Shaping an antibody against a TerB family tellurite resistance protein

The surface we are looking at belongs to a TerB family tellurite resistance protein from Bacteroidales. It consists of a loop that mixes acidic and hydrophobic residues, along with helices that expose leucines among charged side chains. An antibody Fv is modelled across this patch. Every structure here, and every gain, loss or tie, is a computed estimate rather than a measurement.

Here is the target: MSLSTKERLAILHTLIIIANADGRRGSLENRLLSEIASKALSFSLNDFLGGIVKEAILMKEEEVQTLISNLDFQKKLMIHKLLVEMAIVDEVINEMELNALHYMVKMYNLPPLV

And here is the starting Fv: VH: QVQLVQSGAEVKKPGSSVKVSCKASGGTSSRRAISWVRQAPGQGLEWMGWIFLNNGFTNYAQKFQGRVIITADESSNTAYMELNSLKSEDTAVYYCAKAKRRRDSDGEDTSDRALDIWGQGTMVTVSS VL: DIVLTQTPLSLPVSLGDQASISCRSSQSLPKFFGNTYLHWYLQKPGQSPKLLIYKVSDRASGVPDRFSGSGSGTDFTLKISRVEAEDLGVYFCSQTGWVMIYTFGAGTKLELK

Modelled complex:
């Protein structure tokens, strides 16, 4: 799946928000975030050492919204699946995670899961 | 420990709907997801979807999208599966199932996603 | 979509025999945290399925050590070192993928000769 560096950072930004939705992030969320970043978003170890997580956190919400909203259907479907996977990783989803997920689906115009 | 108790058997006509209940009791497990799985007579198992009891968040198998509605009542700790536009091939035992909570050697929750706990099953027969 | 193919579909045994059941996936299963989410269940006649093995090789609580699971990639095996009467029934392999979607094999019936 072809994504620009800024698009990959925008996706990472949204995943970090879900992982931190209640102000806490457990070890499962951290490990899944790292696995998604490397395997689905193709970030290398050098990217991580270069501060890609901090760079993603610092992106402005308006930029993230523009980048994700302009993606095609298949890319948006992948993002929706990744956000849900982050939210349910421990087979529990709290209200803060669910509210963040619902907000992102609406804000980014993500398609329903199929 | 956690138990899942389902509503009784039903006989339905083609084109009608059925709603099966699944009450979770006997635990304080952090695992909140309930899956619905069906088994036609003499056949294998087929996952239909899941729901989180605490907030009604759902996901459905593609085959059942548009025909299945899974809901929850958090106050009674009960999930419901409604299957619409019934056909004879929907004749099956319908199970609810969920995972147990497990921990690794560091005391952290693991996400094993195996279905440990199963309801007794609800036979739904669709005949004209 | 992932398809799980079990062989054999029927496995006649005598009590005390070793039994071996194969589960093959149509593609490599997704891994999470280095783990493959491939599980095994036993369903006795008239009963709900019971979890035996999860994550390829981990035994569920209360499952005797005569049950063992192994495999990687697309090929997985459940072995019973010495079959007992309580082990008779239908064995299903299952996998859990992205967004907690479950897939099941068609089953292997372990039955007396």
């Amino acid at each position: 799946m072809s994504l620009s560096t800024k698009e990959r950072l925008a996706i990472l930004h949204t995943l970090i928000i879900i992982a931190n939705a209640d102000g806490r992030r457990g070890s499962l969320e951290n490990r899944l975030l790292s696995e998604i970043a490397s395997k689905a978003l193709s970030f290398s170890l050098n990217d991580f050492l270069g501060g890609i997580v901090k760079e993603a956190i610092l992106m402005k919400e308006e930029e993230v919204q523009t980048l994700i909203s302009n993606l095609d259907f298949q890319k948006k479907l992948m993002i929706h699946k990744l956000l849900v996977e982050m939210a349910i990783v421990d087979e529990v989803i709290n209200e803060m995670e669910l509210n963040a997920l619902h907000y992102m689906v609406k804000m980014y115009n993500l398609p329903p899961l199929v | 420990q956690v138990q899942l108790v389902q509503s009784g058997a039903e006989v339905k006509k083609p084109g009608s709907s059925v709603k099966v209940s699944c009450k979770a009791s006997g635990g304080t497990s952090s695992r909140r997801a309930i899956s619905w799985v069906r088994q036609a007579p003499g056949q294998g198992l087929e996952w239909m979807g899941w729901i989180f009891l605490n907030n009604g968040f759902t996901n459905y198998a593609q085959k059942f999208q548009g025909r299945v509605i899974i809901t929850a009542d958090e106050s009674s700790n009960t999930a419901y599966m409604e299957l619409n536009s019934l056909k004879s091939e929907d004749t099956a035992v319908y199970y609810c199932a969920k995972a147990k909570r497990r921990r690794d050697s560091d005391g952290e929750d693991t996400s094993d996603r195996a279905l440990d706990i199963w309801g007794q099953g609800t036979m739904v027969t669709v005949s004209s | 979509d992932i398809v799980l193919t079990q062989t054999p579909l029927s496995l006649p045994v005598s009590l005390g025999d070793q039994a071996s059941i194969s589960c093959r996936s149509s593609q490599s299963l997704p891994k999470f945290f280095g783990n493959t989410y491939l599980h095994w269940y036993l369903q006795k006649p008239g009963q709900s399925p019971k979890l035996l093995i999860y994550k390829v090789s981990d035994r569920a609580s209360g499952v005797p050590d005569r049950f063992s699971g192994s495999g990687s990639g697309t090929d997985f095996t459940l072995k019973i070192s010495r079959v007992e009467a309580e082990d008779l029934g239908v064995y299903f392999c299952s996998q859990t993928g992205w967004v907690m979607i479950y897939t099941f094999g068609a089953g292997t019936k372990l039955e007396l000769k």

Numbering runs sequentially along each chain. I label antibody residues heavy or light, and unlabelled residues are the target's.

At the start, heavy CDR-H2 lies over the hydrophobic patch around Ile88 and Ile93. Heavy Arg113, in CDR-H3, forms a salt bridge with Glu85 and a hydrogen bond from its backbone to Glu91. Light CDR-L1 meets the helix carrying Leu32, and light CDR-L3 the one carrying Glu85. Each candidate is built on the best design so far, the incumbent, and compared with it.

1. We begin with glycine in place of heavy Phe52, arginine in place of heavy Asp109 and glycine in place of heavy Ser111. With these in, the antibody is predicted to bind far more loosely, so the starting design stays. Heavy Phe52 rests against Ile88, Glu91, Val92 and Ile93, heavy Ser111 hydrogen-bonds to the Val89 backbone, and heavy Asp109 grazes Leu28. The candidate cannot be placed reliably on the target. Glycine offers neither a ring nor a hydroxyl, a plausible cause, though we cannot separate the changes.

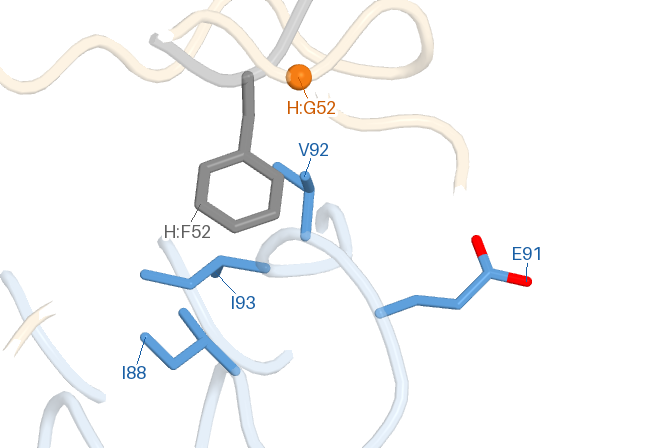
Glycine in place of heavy Phe52, with the old side chain gray, the new residue orange, and the target's Ile88, Glu91, Val92 and Ile93 blue. Throughout, dashed lines are the polar contacts of just the one model drawn; some don't hold up in repeat predictions, and the text doesn't count them.

2. Now take valine in place of heavy Ala33, in CDR-H1. The model says the interface is about as strong as before, and we keep the incumbent. Either residue only brushes Glu91, so the extra bulk seems to find little to do. Heavy Ser111 picks up a hydrogen bond to Glu91 without evident benefit.

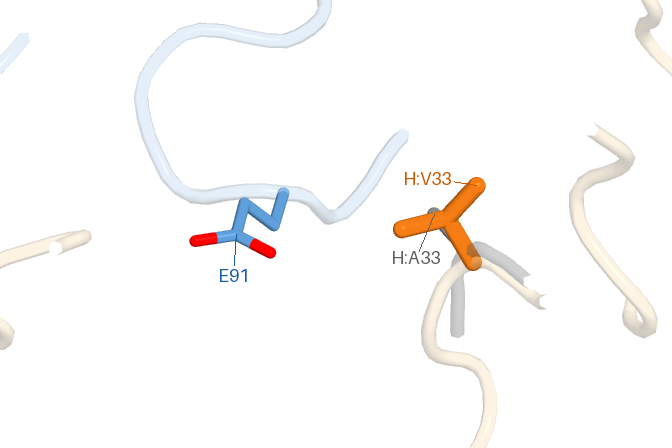
Valine in place of heavy Ala33, beside the target's Glu91.

3. This candidate has lysine in place of heavy Arg31, aspartate in place of heavy Phe52 and tyrosine in place of light Phe33. The binding prediction is a large loss, and the incumbent stands. Heavy Arg31 hardly reaches the target, whereas light Phe33 lies against Leu28, Arg31, Leu32 and Val89. No trustworthy structure emerges to show new contacts. I suspect the aspartate, which would put negative charge on a hydrophobic patch beside Glu91, but it is not tested alone.

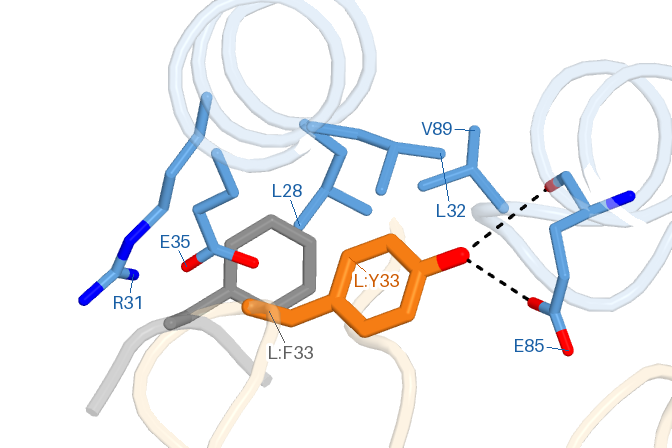
Tyrosine in place of light Phe33, with the target's Leu28, Arg31, Leu32, Glu35, Glu85 and Val89.

4. Consider serine in place of heavy Arg31, lysine in place of heavy Arg32 and phenylalanine in place of light Gly34. Once these are made, the antibody is expected to bind much as before, so none is kept. The original residues only skim the target. Now the serine hydrogen-bonds to Glu91, the lysine bonds backbone to backbone with Glu91 and leans on Val92, and the phenylalanine reaches Lys39. Added contacts, you see, need not improve the prediction.

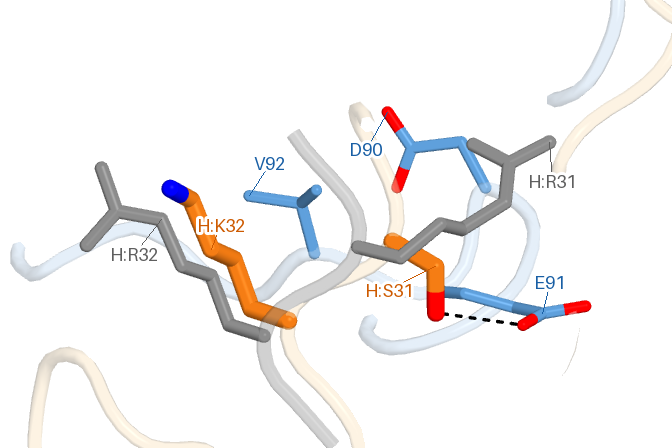
Lysine in place of heavy Arg32 and serine in place of heavy Arg31, near the target's Asp90, Glu91 and Val92.

5. Here we have serine in place of heavy Asp106, in CDR-H3. The model says this strengthens the interface, and the candidate becomes the incumbent. Neither residue keeps a steady hold on the target, so contacts do not explain the gain. Shedding a negative charge may help against an acidic site, but that is conjecture.

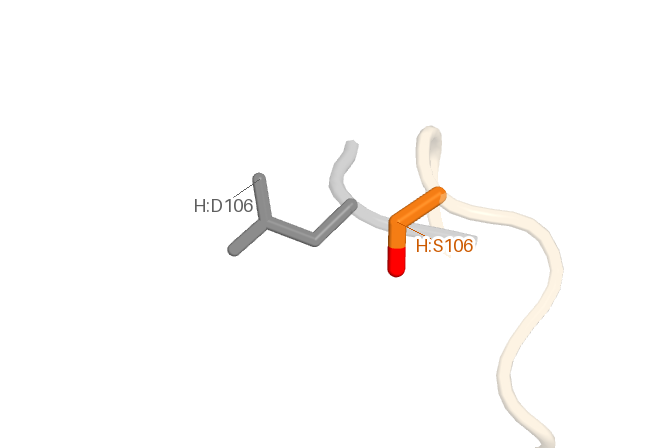
Serine in place of heavy Asp106, with no target residue close enough to draw.

6. Next come tyrosine in place of heavy Trp50, proline in place of heavy Asp109 and leucine in place of heavy Asp112. The computed call on binding is a large loss, and we discard them. The tyrosine and proline graze Ile88 and Leu28 respectively, like their predecessors, but the leucine lacks the aspartate's backbone hydrogen bond to Glu91. Heavy Ser111 and heavy Arg113 also lose their bonds to the backbones of Val89 and Ile88. That suggests a disturbed CDR-H3, without telling us which change is responsible.

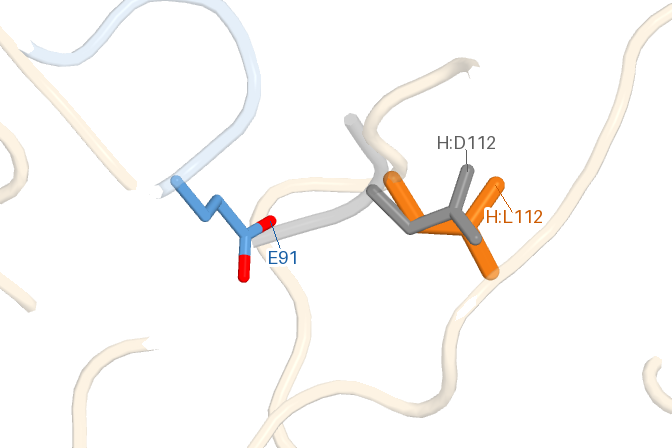
Leucine in place of heavy Asp112, beside the target's Glu91.

7. We turn to valine in place of light Ile101, in CDR-L3. With this change, the antibody is predicted to bind about as before, and the isoleucine stays. Neither side chain makes lasting contact with the target, which may be why trimming a carbon matters little.

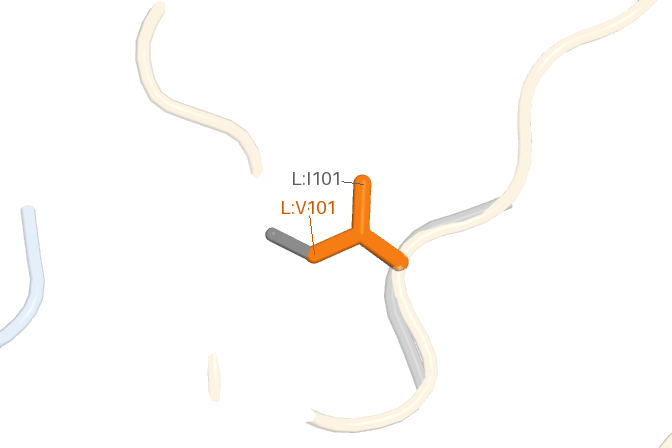
Valine in place of light Ile101, with no target residue near enough to show.

8. Suppose we put methionine in place of heavy Arg31, threonine in place of heavy Glu108 and aspartate in place of light Phe33. The model says the interface weakens, so the incumbent remains. The methionine settles against Val92, while the threonine gives up a faint touch on Ser27. The aspartate keeps Leu32 but loses Leu28, Arg31, Val89 and the backbone hydrogen bond to Glu35. A carboxylate probably suits this leucine-rich spot poorly, although the other changes may contribute.

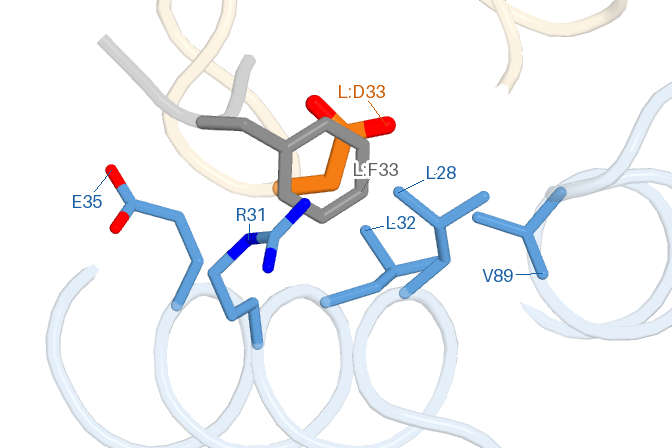
Aspartate in place of light Phe33, with the target's Leu28, Arg31, Leu32, Glu35 and Val89.

9. This candidate carries aspartate in place of light Pro30, leucine in place of light Phe33 and asparagine in place of light Asp58. The binding prediction is a gain, and all three enter the incumbent. Only the leucine steadily touches the target. It gives up Leu28 and Val89, yet stays against Arg31 and Leu32, and its backbone now hydrogen-bonds to Arg31 as well as Glu35. Perhaps a smaller hydrophobic side chain lets the loop sit better, but credit belongs to the set.

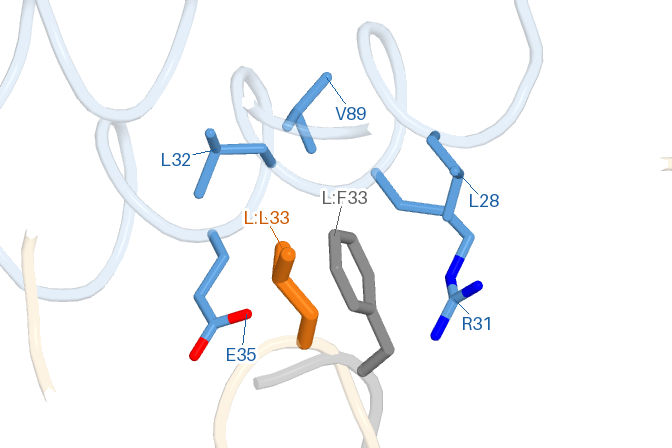
Leucine in place of light Phe33, with the target's Leu28, Arg31, Leu32, Glu35 and Val89.

10. Now take lysine in place of heavy Arg32, leucine in place of light Tyr37 and arginine in place of light Tyr102. Once they are in, the antibody is predicted to bind more tightly, and this becomes the incumbent. Heavy Arg32 by now forms a salt bridge with Glu91, which the lysine preserves. Neither tyrosine holds the target, nor does the leucine, but the new arginine just reaches Glu91. Elsewhere, light Gly34 gains a backbone hydrogen bond to Glu35, while heavy Ser111 loses its bond to Glu91. Extra positive charge near Glu91 may help, though no change is isolated.

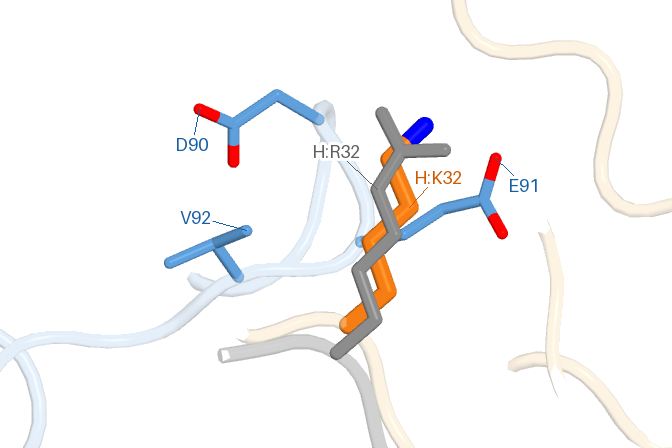
Lysine in place of heavy Arg32, near the target's Asp90, Glu91 and Val92.

11. Consider tyrosine in place of light Met100, in CDR-L3. The model says this greatly weakens the interface, so the methionine stays. It nestles against Ile88 and Glu91, whereas the tyrosine keeps Ile88 and hydrogen-bonds to its backbone. Meanwhile heavy Arg113 loses its own bond to that backbone, and heavy Ser111 its bond to Val89. The rigid ring seems to win its contact at the expense of CDR-H3.

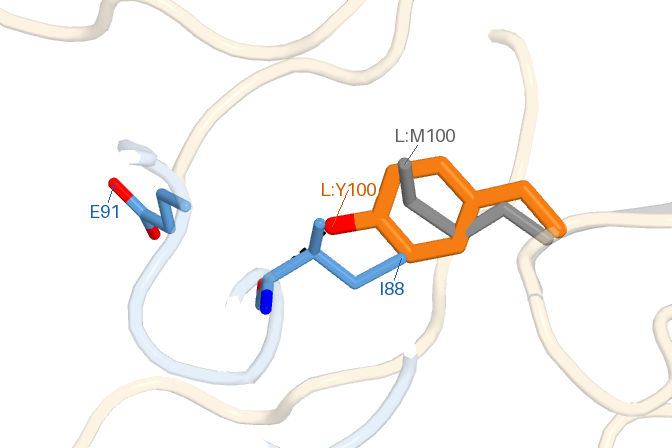
Tyrosine in place of light Met100, beside the target's Ile88 and Glu91.

12. At the same position, we have serine in place of light Met100. The computed call on binding is a loss, and the incumbent holds. Serine only skims Glu85, Ile88 and Glu91, and is probably too short to fill the space. Light Arg102 gains a salt bridge to Glu91, but heavy Lys32 loses its own, and the heavy Arg113 backbone lets go of that glutamate.

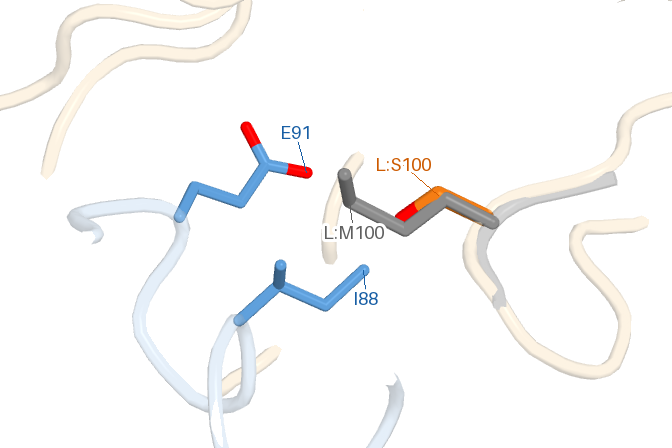
Serine in place of light Met100, beside the target's Ile88 and Glu91.

13. Next come glycine in place of heavy Lys32, leucine in place of heavy Phe52 and glutamine in place of heavy Phe57. With these made, the antibody is expected to bind far more loosely, and we keep none. The glycine trades the Glu91 salt bridge for a backbone hydrogen bond, and the leucine retains only Ile93. Where heavy Phe57 covers Val84, Ile93, Leu98 and Leu101, glutamine merely brushes Leu98. Lost hydrophobic cover and lost charge pairing could each matter.

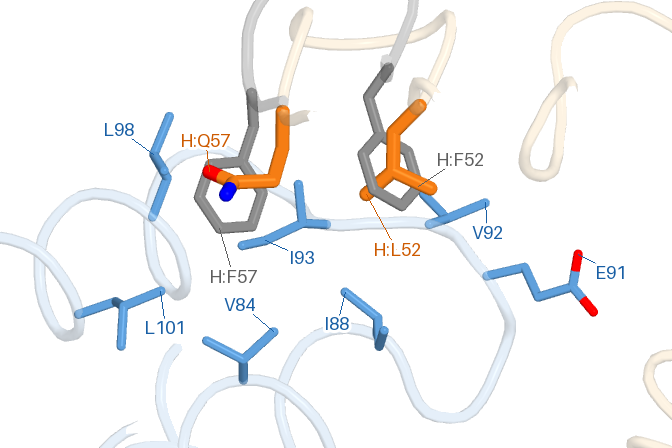
Leucine in place of heavy Phe52 and glutamine in place of heavy Phe57, with the target's Val84, Ile88, Glu91, Val92, Ile93, Leu98 and Leu101.

14. Here is isoleucine in place of heavy Trp50, in CDR-H2. The model says the interface is much weaker, and the tryptophan stays. It only grazes Ile88, and isoleucine makes no steady contact, so direct packing hardly explains the drop. However, the Glu91 salt bridge passes from heavy Lys32 to heavy Arg31, and heavy Arg113 loses its bond to the Ile88 backbone. I infer that the large ring supports neighbouring loops.

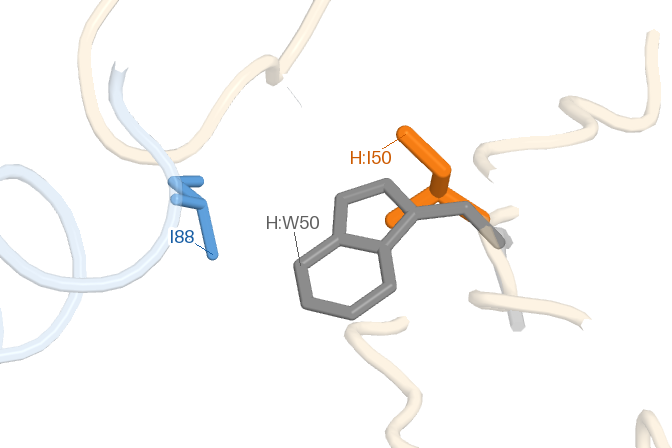
Isoleucine in place of heavy Trp50, near the target's Ile88.

15. This candidate has serine in place of heavy Arg31, tryptophan in place of heavy Phe52 and phenylalanine in place of light Met100. The binding prediction is a large loss, leaving the incumbent unchanged. The serine remains peripheral, the tryptophan loses Val92, and the phenylalanine still meets Ile88 and Glu91. Heavy Arg113 again releases the Ile88 backbone, and light CDR-L1 loses contacts with Leu32 and Glu35. The bulkier rings may crowd the interface, though we cannot apportion the effect.

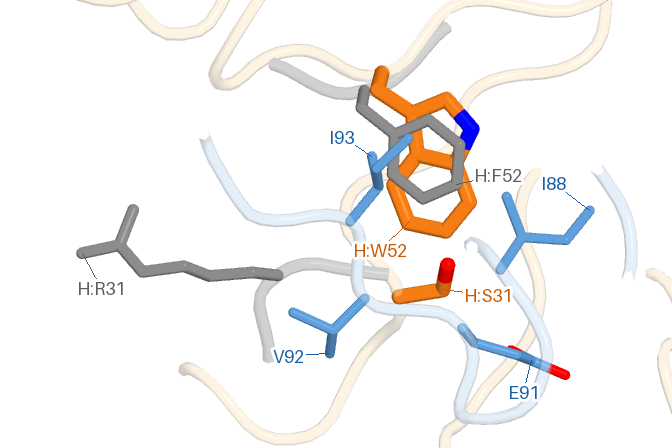
Tryptophan in place of heavy Phe52 and serine in place of heavy Arg31, with the target's Ile88, Glu91, Val92 and Ile93.

The best design overall is candidate 10, predicted to bind far better than the start, with a confidently modelled interface. It carries heavy Lys32 and heavy Ser106, together with light Asp30, light Leu33, light Leu37, light Asn58 and light Arg102.

Here is its sequence: VH: QVQLVQSGAEVKKPGSSVKVSCKASGGTSSRKAISWVRQAPGQGLEWMGWIFLNNGFTNYAQKFQGRVIITADESSNTAYMELNSLKSEDTAVYYCAKAKRRRDSSGEDTSDRALDIWGQGTMVTVSS VL: DIVLTQTPLSLPVSLGDQASISCRSSQSLDKFLGNTLLHWYLQKPGQSPKLLIYKVSNRASGVPDRFSGSGSGTDFTLKISRVEAEDLGVYFCSQTGWVMIRTFGAGTKLELK

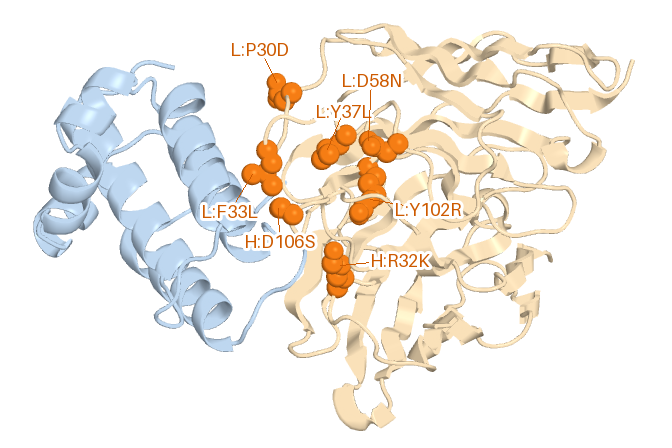
The whole final complex, with the target pale blue, the antibody pale orange, and side chains that differ from the start as orange spheres.

So what does this target want? The predictions favor phenylalanines at heavy 52 and heavy 57 over the hydrophobic patch, with heavy Asn54 and heavy Asn55 hydrogen-bonding to the Ile93 backbone. They favor positive charge facing the glutamates, heavy Lys32 at Glu91 and heavy Arg113 at Glu85, and a CDR-H3 that holds the backbones of Ile88 and Val89. Away from direct contact, serine does better than aspartate at heavy 106. On the light chain, they favor a hydrophobic residue such as leucine at 33 and flexible methionine at 100, with light Trp98 and light Val99 against the helix around Lys81.

They argue against rings or a short polar residue at light 100, and against shrinking heavy Trp50. Replacing the heavy phenylalanines or putting an acid at light 33 also looks unfavorable, though that evidence comes from combined changes. Above all, they favor preserving the hydrogen bonds of heavy Arg113, which suffer in every weaker candidate whose contacts we can see.